Our target is a Curtobacterium protein containing the N-terminal domain of the replicative helicase inhibitor G39P. The site is a helical surface with small, mostly nonpolar side chains in the middle and a more polar loop alongside.

Here is the target's sequence: MDLDETAKLLTVIAAYDNRNVTRETVVVWQQALGHLSLNVAQQAVVLHFKESTEYLKPGHVHAASKRVQDAHDRAARIETQRQAALTPAEITLDRAAHEADVAKWVTYYREHAHER

We start from this helical minibinder of 77 residues: QFEDMEEEMEEFMEEMEEGLMDAFDFLFDFFDRQGVSADELDSILRNFQQNPFFRRFFRRNADRIERLRRRYRRRNS

Here is the predicted structure of the unmutated complex.
């Protein structure tokens, strides 16, 4: 996250706990969480407020973001397995449509070259 | 000393004002994705206005925030 994205995250947090979003707070939080995407971080914030009444600190976002990232990685593995389990017919139909278009052009060219 | 602190906050808020407006635009989209009702959103906005830190921002940006609020109500009615 850059500084602008960190300010967005802190404004989401402020909606839950009414904290101030000062420039100093944005800078400190960006230094702690700059490696996280805003998408992962905002999900970690939601997870924290669903499960805890503790005042949210950068360390809580970091810990919850590990859980969010693990869930994203699991979902990505499941989707890869689903795509890998597509039947050869499903993959072949998509390729065959493309190849048929090319072959149609080649056949047309050959036929017209002969008729010269 | 209180006067110095109030002046520093005002200058800081001016530098951050457009950044906060962008952050509130994101907040509205965030609540839309969360399924927050228009009435719940209005309650959240009232809570922000009770905080002195945000109250000046809401007054200075009232027209832009009202536009976002009206759009949110149309999409979430």
């Amino acid at each position: 996250m850059d500084l602008d994205e960190t300010a967005k995250l802190l404004t989401v947090i402020a909606a839950y706990d009414n904290r101030n979003v000062t420039r100093e707070t944005v800078v400190v939080w960006q230094q702690a969480l700059g490696h996280l995407s805003l998408n992962v971080a905002q999900q970690a914030v939601v997870l924290h407020f669903k499960e805890s009444t503790e005042y949210l600190k950068p360390g809580h976002v970091h810990a919850a973001s590990k859980r969010v990232q693990d869930a994203h990685d699991r979902a990505a593995r499941i989707e890869t397995q689903r795509q890998a389990a597509l039947t050869p017919a499903e993959i072949t139909l998509d390729r065959a449509a493309h190849e048929a278009d090319v072959a149609k052009w080649v056949t047309y060219y050959r036929e017209h070259a002969h008729e010269r | 000393q209180f006067e110095d602190m109030e002046e520093e906050m005002e200058e800081f808020m001016e530098e951050m004002e457009e950044g906060l407006m962008d952050a509130f635009d994101f907040l509205f989209d965030f609540f839309d994705r969360q399924g927050v009702s228009a009435d719940e959103l209005d309650s959240i906005l009232r809570n922000f206005q009770q905080n002195p830190f945000f109250r000046r921002f809401f007054r200075r940006n009232a027209d832009r925030i009202e536009r976002l609020r009206r759009r949110y109500r149309r999409r979430n009615s």

All the structures and outcomes here are computed predictions; none comes from an assay. Mutations are always in the binder, and each mutant is compared with the baseline, the best design so far.

We begin with Phe48Met and Asn51Glu. Phe48 rests on target Ala14 and Ala15, while Asn51 hydrogen-bonds to target Asn20 and the Asn18 backbone. This mutant is predicted to bind far less strongly than the baseline. Met48 keeps only Ala15, Glu51 loses the hydrogen bonds, and binder Met16 and Phe53 lose contacts too, suggesting a loosened hold around the loop.

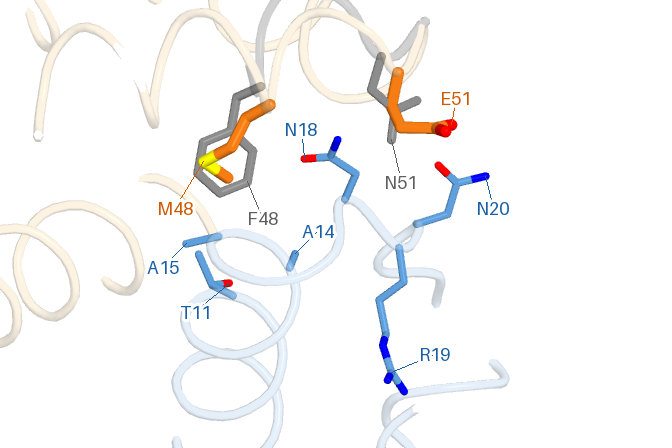
Phe48Met and Asn51Glu beside target Ala14, Ala15, Asn18 and Asn20, with old side chains gray, new ones orange and target residues blue. In every panel, a dashed line is a polar contact in that particular model; a bond that most other predictions lack is treated as absent in the text.

Let's talk about Glu15Lys, Phe30Tyr and Asn51Asp. Glu15 forms a salt bridge with target Arg23, Phe30 touches target Val12, Gln42 and Val46, and Asn51 holds the target's loop. The mutations badly hurt predicted binding. No reliable pose emerges, though a lysine facing an arginine could contribute repulsion.

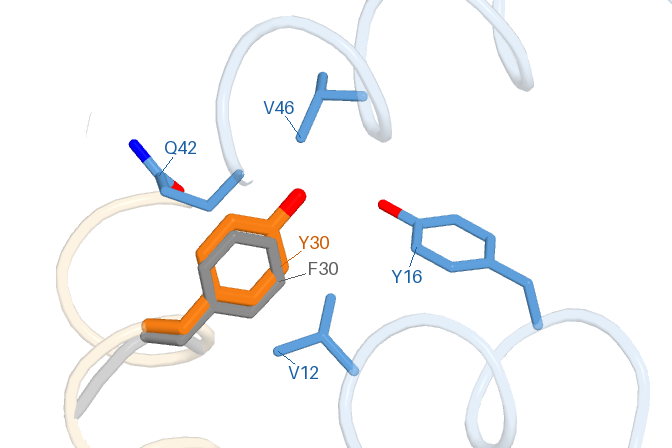
Phe30Tyr, overlaid on the baseline pose, near target Val12, Gln42 and Val46.

Next come Phe12Glu and Glu66Gln. Phe12 lies against target Thr22 and Arg23; Glu66 has no lasting contact. As a result of the pair, predicted affinity is gained, and this becomes the baseline. Glu12 only grazes Arg23, and Gln66 stays unengaged. Charge attraction may help, but the contacts don't settle it.

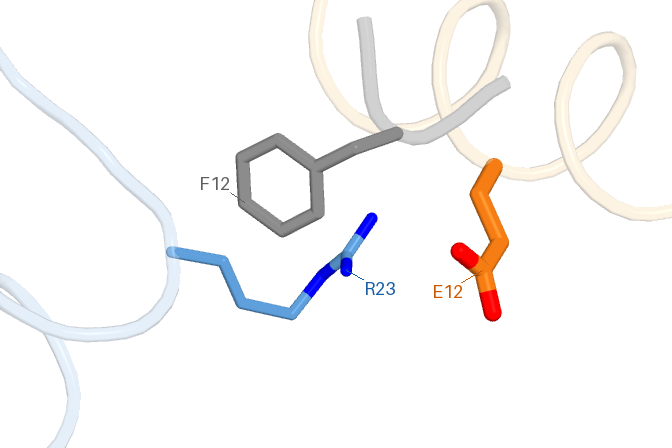
Phe12Glu near target Arg23, with the old binder overlaid on the new pose.

Now take Glu11Arg, Gly19Met and Asn47Arg. Glu11 and Gly19 have no steady partners, and Asn47 just brushes target Asn18. The mutant is predicted to bind more strongly, so we carry all three forward. Met19 settles against target Leu3, Asp4 and Ala7, Arg47 hydrogen-bonds to the target's Ala15 backbone and to Asn18, and binder Met16 picks up target Val21. Arg11 makes no stable contact, so the added packing and hydrogen bonds probably explain the gain.

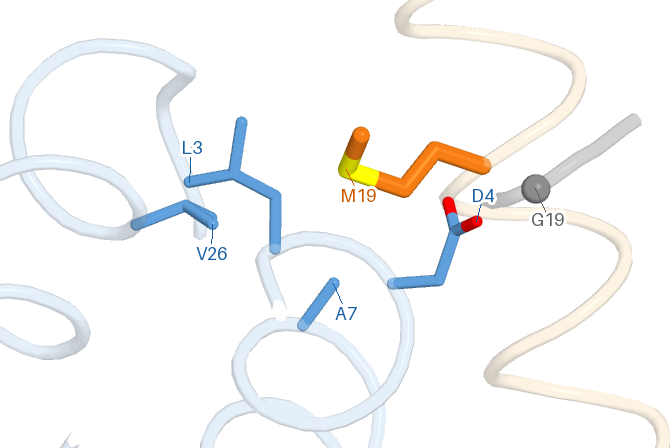
Gly19Met beside target Leu3, Asp4 and Ala7.

Consider Phe24Leu, Leu27Val and Phe54Trp. On the target, Phe24 touches Thr11, Leu27 covers Thr11, Val12 and Ala15, and Phe54 meets Ala14. The mutations hardly change predicted binding, and the baseline stays. Trp54 adds target Thr11, Val21 and a hydrogen bond to the Arg19 backbone, but Leu24 eases off Thr11 and Val27 loses Ala15. Gains and losses may cancel.

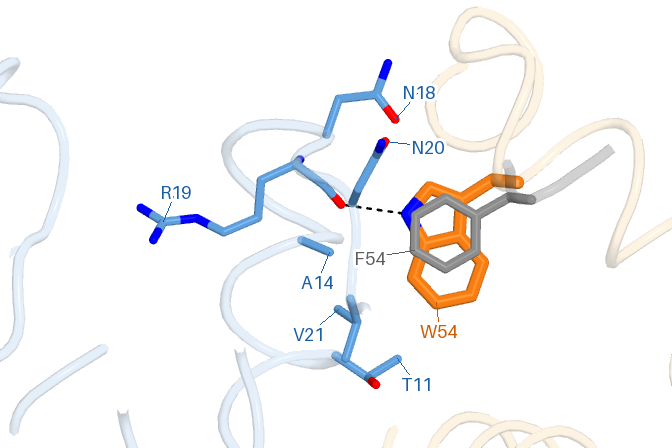
Phe54Trp beside target Thr11, Ala14, Arg19 and Val21.

We turn to Glu12Gln and Phe53Gly. Glu12 skims target Arg23, and Phe53 lies across target Asn20, Val21 and Thr22. With these mutations, much predicted affinity is lost. The binder has no dependable placement. Glycine removes the ring and tends to destabilize helices, but either mutation could be responsible.

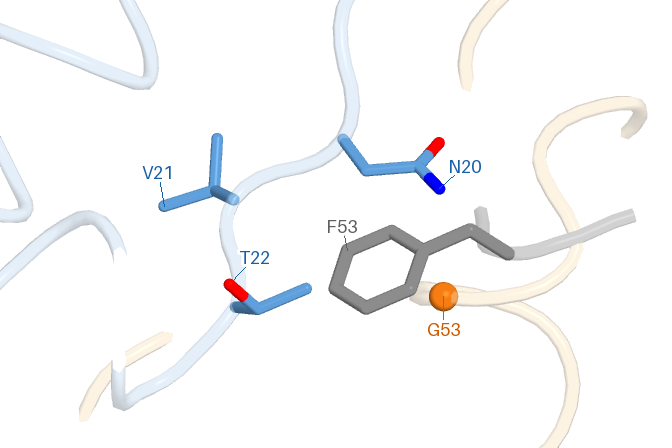
Phe53Gly, overlaid on the baseline pose, near target Asn20, Val21 and Thr22.

What about Glu12Lys and Arg33Tyr? Glu12 sits by target Arg23, and Arg33 hydrogen-bonds to target Gln42. This mutant is predicted to bind about as strongly as the baseline, which we keep. Lys12 brings like charges together, Tyr33 has no steady partner, and binder Arg47 loses its bond to target Asn18. The contacts don't explain why this costs so little.

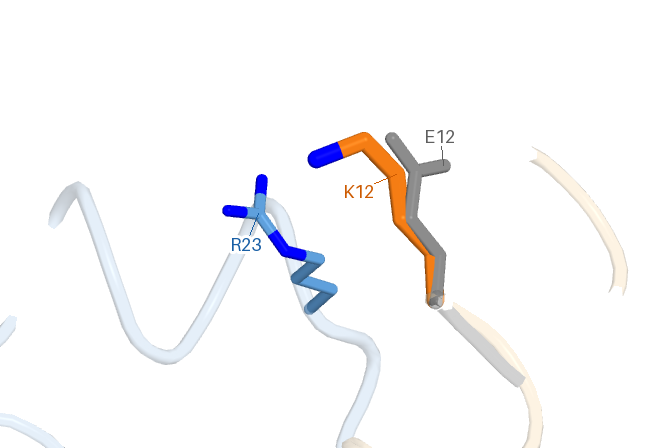
Glu12Lys near target Arg23, with the old binder overlaid on the new pose.

Let's look at Ala23Ser and Phe26Met. Ala23 nestles against target Lys8 and Thr11, and Phe26 against target Lys8, Val12 and Leu38. The pair greatly hurts modelled binding. The binder shifts, and neither new residue holds a contact. This patch seems to need close nonpolar packing, which a hydroxyl or a flexible chain might upset.

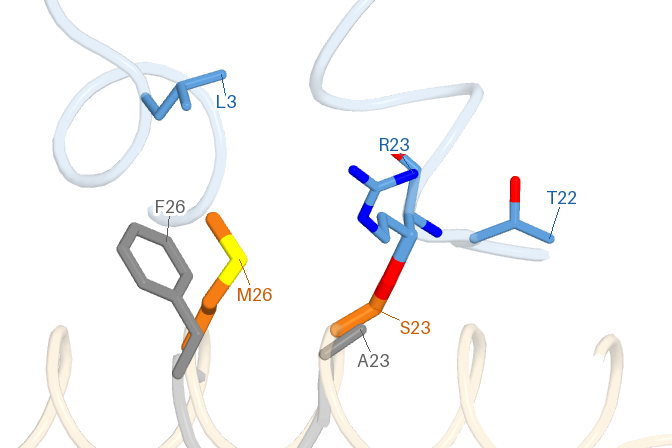
Ala23Ser and Phe26Met with target Leu3, Thr22 and Arg23, the old binder overlaid on the new pose.

Phe24Tyr, Phe26Tyr and Phe48Tyr each add a hydroxyl. The original rings meet the target at Thr11, around Val12, and at Ala14 and Ala15, respectively. As a result of the mutations, computed affinity falls. The packing persists, and Tyr48 hydrogen-bonds to the target backbone at Thr11 and Ala15, although binder Arg47 loses its bond to target Asn18. Perhaps the new bonds don't repay the cost of stripping water from the hydroxyls.

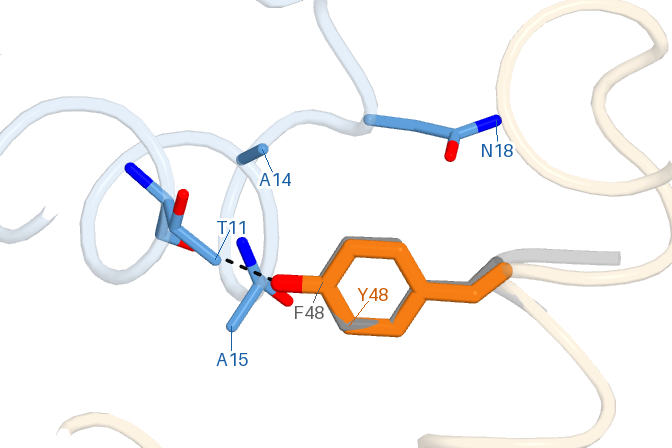
Phe48Tyr beside target Thr11, Ala14, Ala15 and Asn18.

Next are Asp22Gln, Leu27Ser and Phe53Leu. Asp22 brushes target Lys8, Leu27 covers the target's first helix, and Phe53 covers its loop. The mutant is expected to bind far more weakly than the baseline. No trustworthy pose appears, plausibly because hydrophobic surface shrinks over both helix and loop.

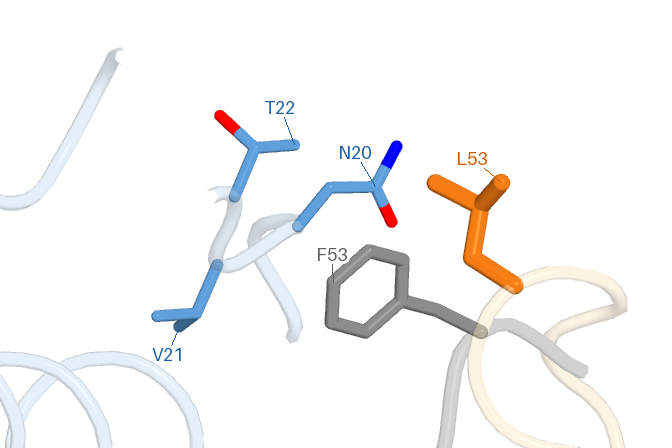
Phe53Leu near target Asn20, Val21 and Thr22.

Let's talk about Met16Leu and Phe48Met. Met16 spans target Val21, Thr22 and Arg23, and Phe48 covers target Ala14 and Ala15. These leave predicted binding about the same, and aren't kept. Leu16 makes only glancing contact, while Met48 reaches both alanines. That hints that Asn51Glu drove our first mutant's loss, though the backgrounds differ.

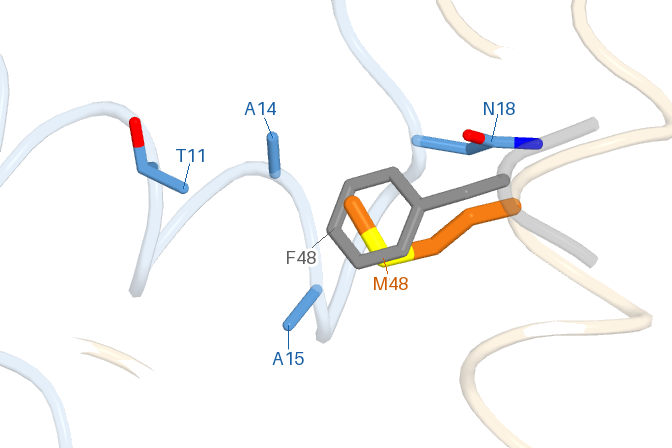
Phe48Met beside target Ala14 and Ala15.

Now we have Asp22Asn, Phe31Thr and Gln34Met. Phe31 rests on target Ala15, while Asp22 and Gln34 graze target Lys8 and Val46, respectively. Predicted affinity is essentially neither gained nor lost, so the baseline stands. Asn22 still skims Lys8, Thr31 and Met34 are unengaged, and binder Phe54 leaves target Ala14. Those lost contacts appear to be secondary.

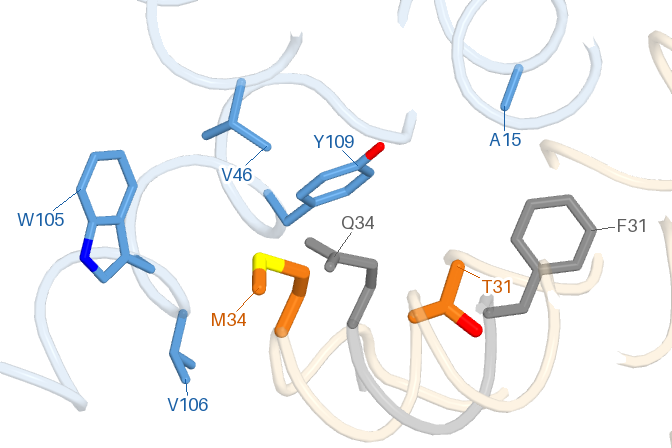
Phe31Thr and Gln34Met with target Ala15, Val46, Trp105 and Tyr109.

Take Met13Glu, Met19Gln and Phe48Ala. Met13 has no steady partner, Met19 lies on target Leu3, Asp4 and Ala7, and Phe48 on target Ala14 and Ala15. This mutant is predicted to bind far less strongly. Its pose is uncertain, but alanine probably cannot fill the ring's space, and glutamine may be too polar to replace Met19.

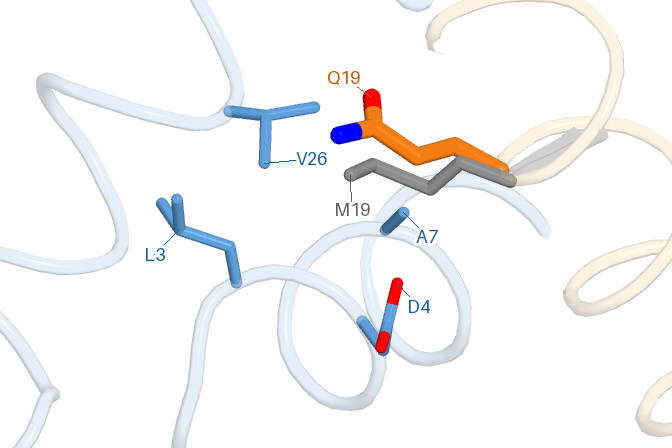
Met19Gln, overlaid on the baseline pose, near target Leu3, Asp4 and Ala7.

Consider Arg47Asn and Phe53Gly. Arg47 hydrogen-bonds to target Ala15 and Asn18, and Phe53 sits farther along the target's loop. Together the mutations severely hurt predicted binding. No convincing pose remains. Earlier baselines managed with Asn47, so suspicion falls mainly on losing Phe53.

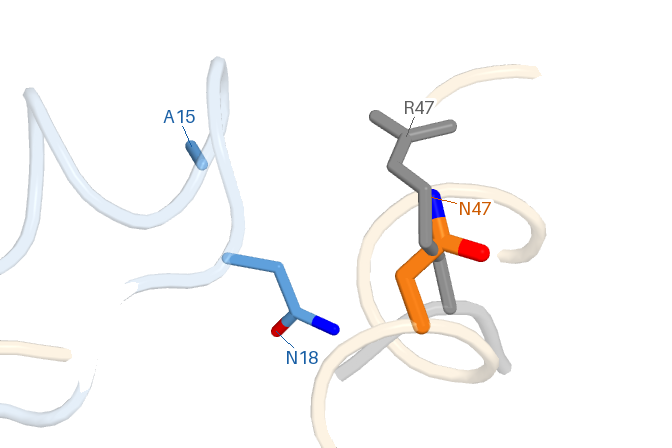
Arg47Asn, overlaid on the baseline pose, near target Ala15 and Asn18.

Then come Asp22Ser, Leu27Asp and Phe30Leu. On the target, Asp22 brushes Lys8, Leu27 covers Thr11, Val12 and Ala15, and Phe30 meets Val12 and Val46. As a result of this set, modelled affinity drops sharply. The binder cannot be placed reliably; forcing a charged aspartate against a largely nonpolar patch is a likely cause.

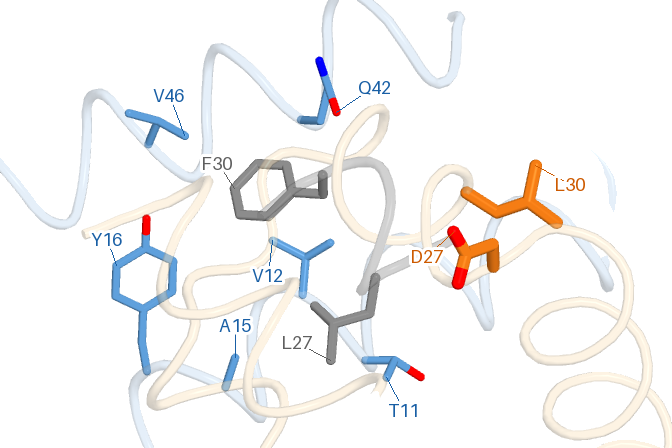
Leu27Asp and Phe30Leu, overlaid on the baseline pose, near target Thr11, Val12, Ala15 and Val46.

We turn to Glu12Gln and Gln34Glu. Glu12 and Gln34 only skim target Arg23 and Val46, respectively. The mutant is predicted to bind far less strongly than the baseline. It has no reliable pose, which such light contacts don't explain. Both mutants carrying Gln12 fare poorly, yet lysine is tolerated there, so lost negative charge seems an insufficient reason.

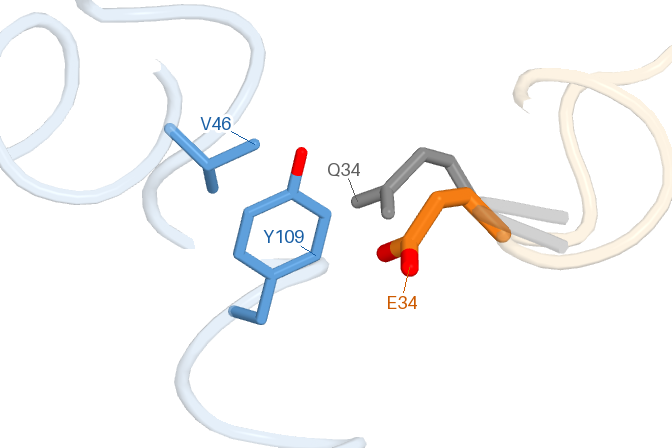
Gln34Glu, overlaid on the baseline pose, near target Val46 and Tyr109.

The best design overall is therefore the fourth mutant, carrying Glu11Arg, Phe12Glu, Gly19Met, Asn47Arg and Glu66Gln. It is predicted to bind far better than the starting design, with a confidently modelled interface.

Here is its sequence: QFEDMEEEMEREMEEMEEMLMDAFDFLFDFFDRQGVSADELDSILRRFQQNPFFRRFFRRNADRIQRLRRRYRRRNS

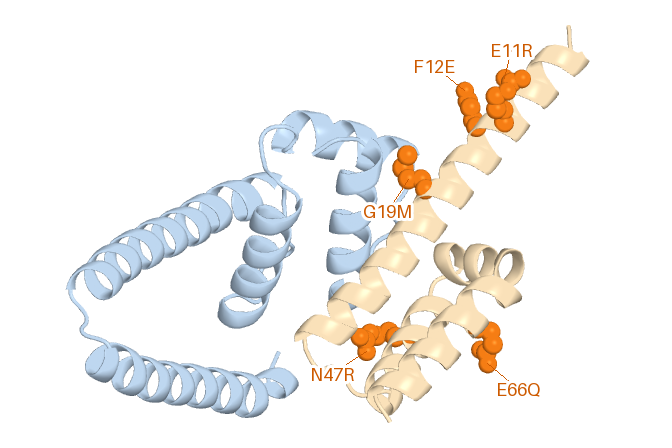
The final complex, with the target pale blue, the binder pale orange and side chains that differ from the start as orange spheres.

So what does this target want? Since the mutations come in groups, individual roles are inferences. Along the target's first helix, the predictions favor a nonpolar binder face: a long Met19 reaching target Leu3 and Ala7, a small Ala23 against target Lys8 and Thr11, and bulky Phe26, Leu27 and Phe30 around target Val12. Over target Ala14 and Ala15, they favor a sizeable hydrophobic residue at binder position 48, with phenylalanine retained and methionine tolerated in one setting.

At the target's loop, they favor hydrogen bonds from binder Arg47 and Asn51, with the Phe53 ring alongside. Binder positions 16, 22, 31 and 33 appear more forgiving. The predictions argue against polar replacements at binder positions 19, 23 and 27, acidic residues at 51, shrinking Phe53, alanine at 48, and wholesale swaps of phenylalanine for tyrosine. They also urge care at lightly engaged binder positions 12 and 34, where a modest pair of mutations can cost a great deal of predicted affinity.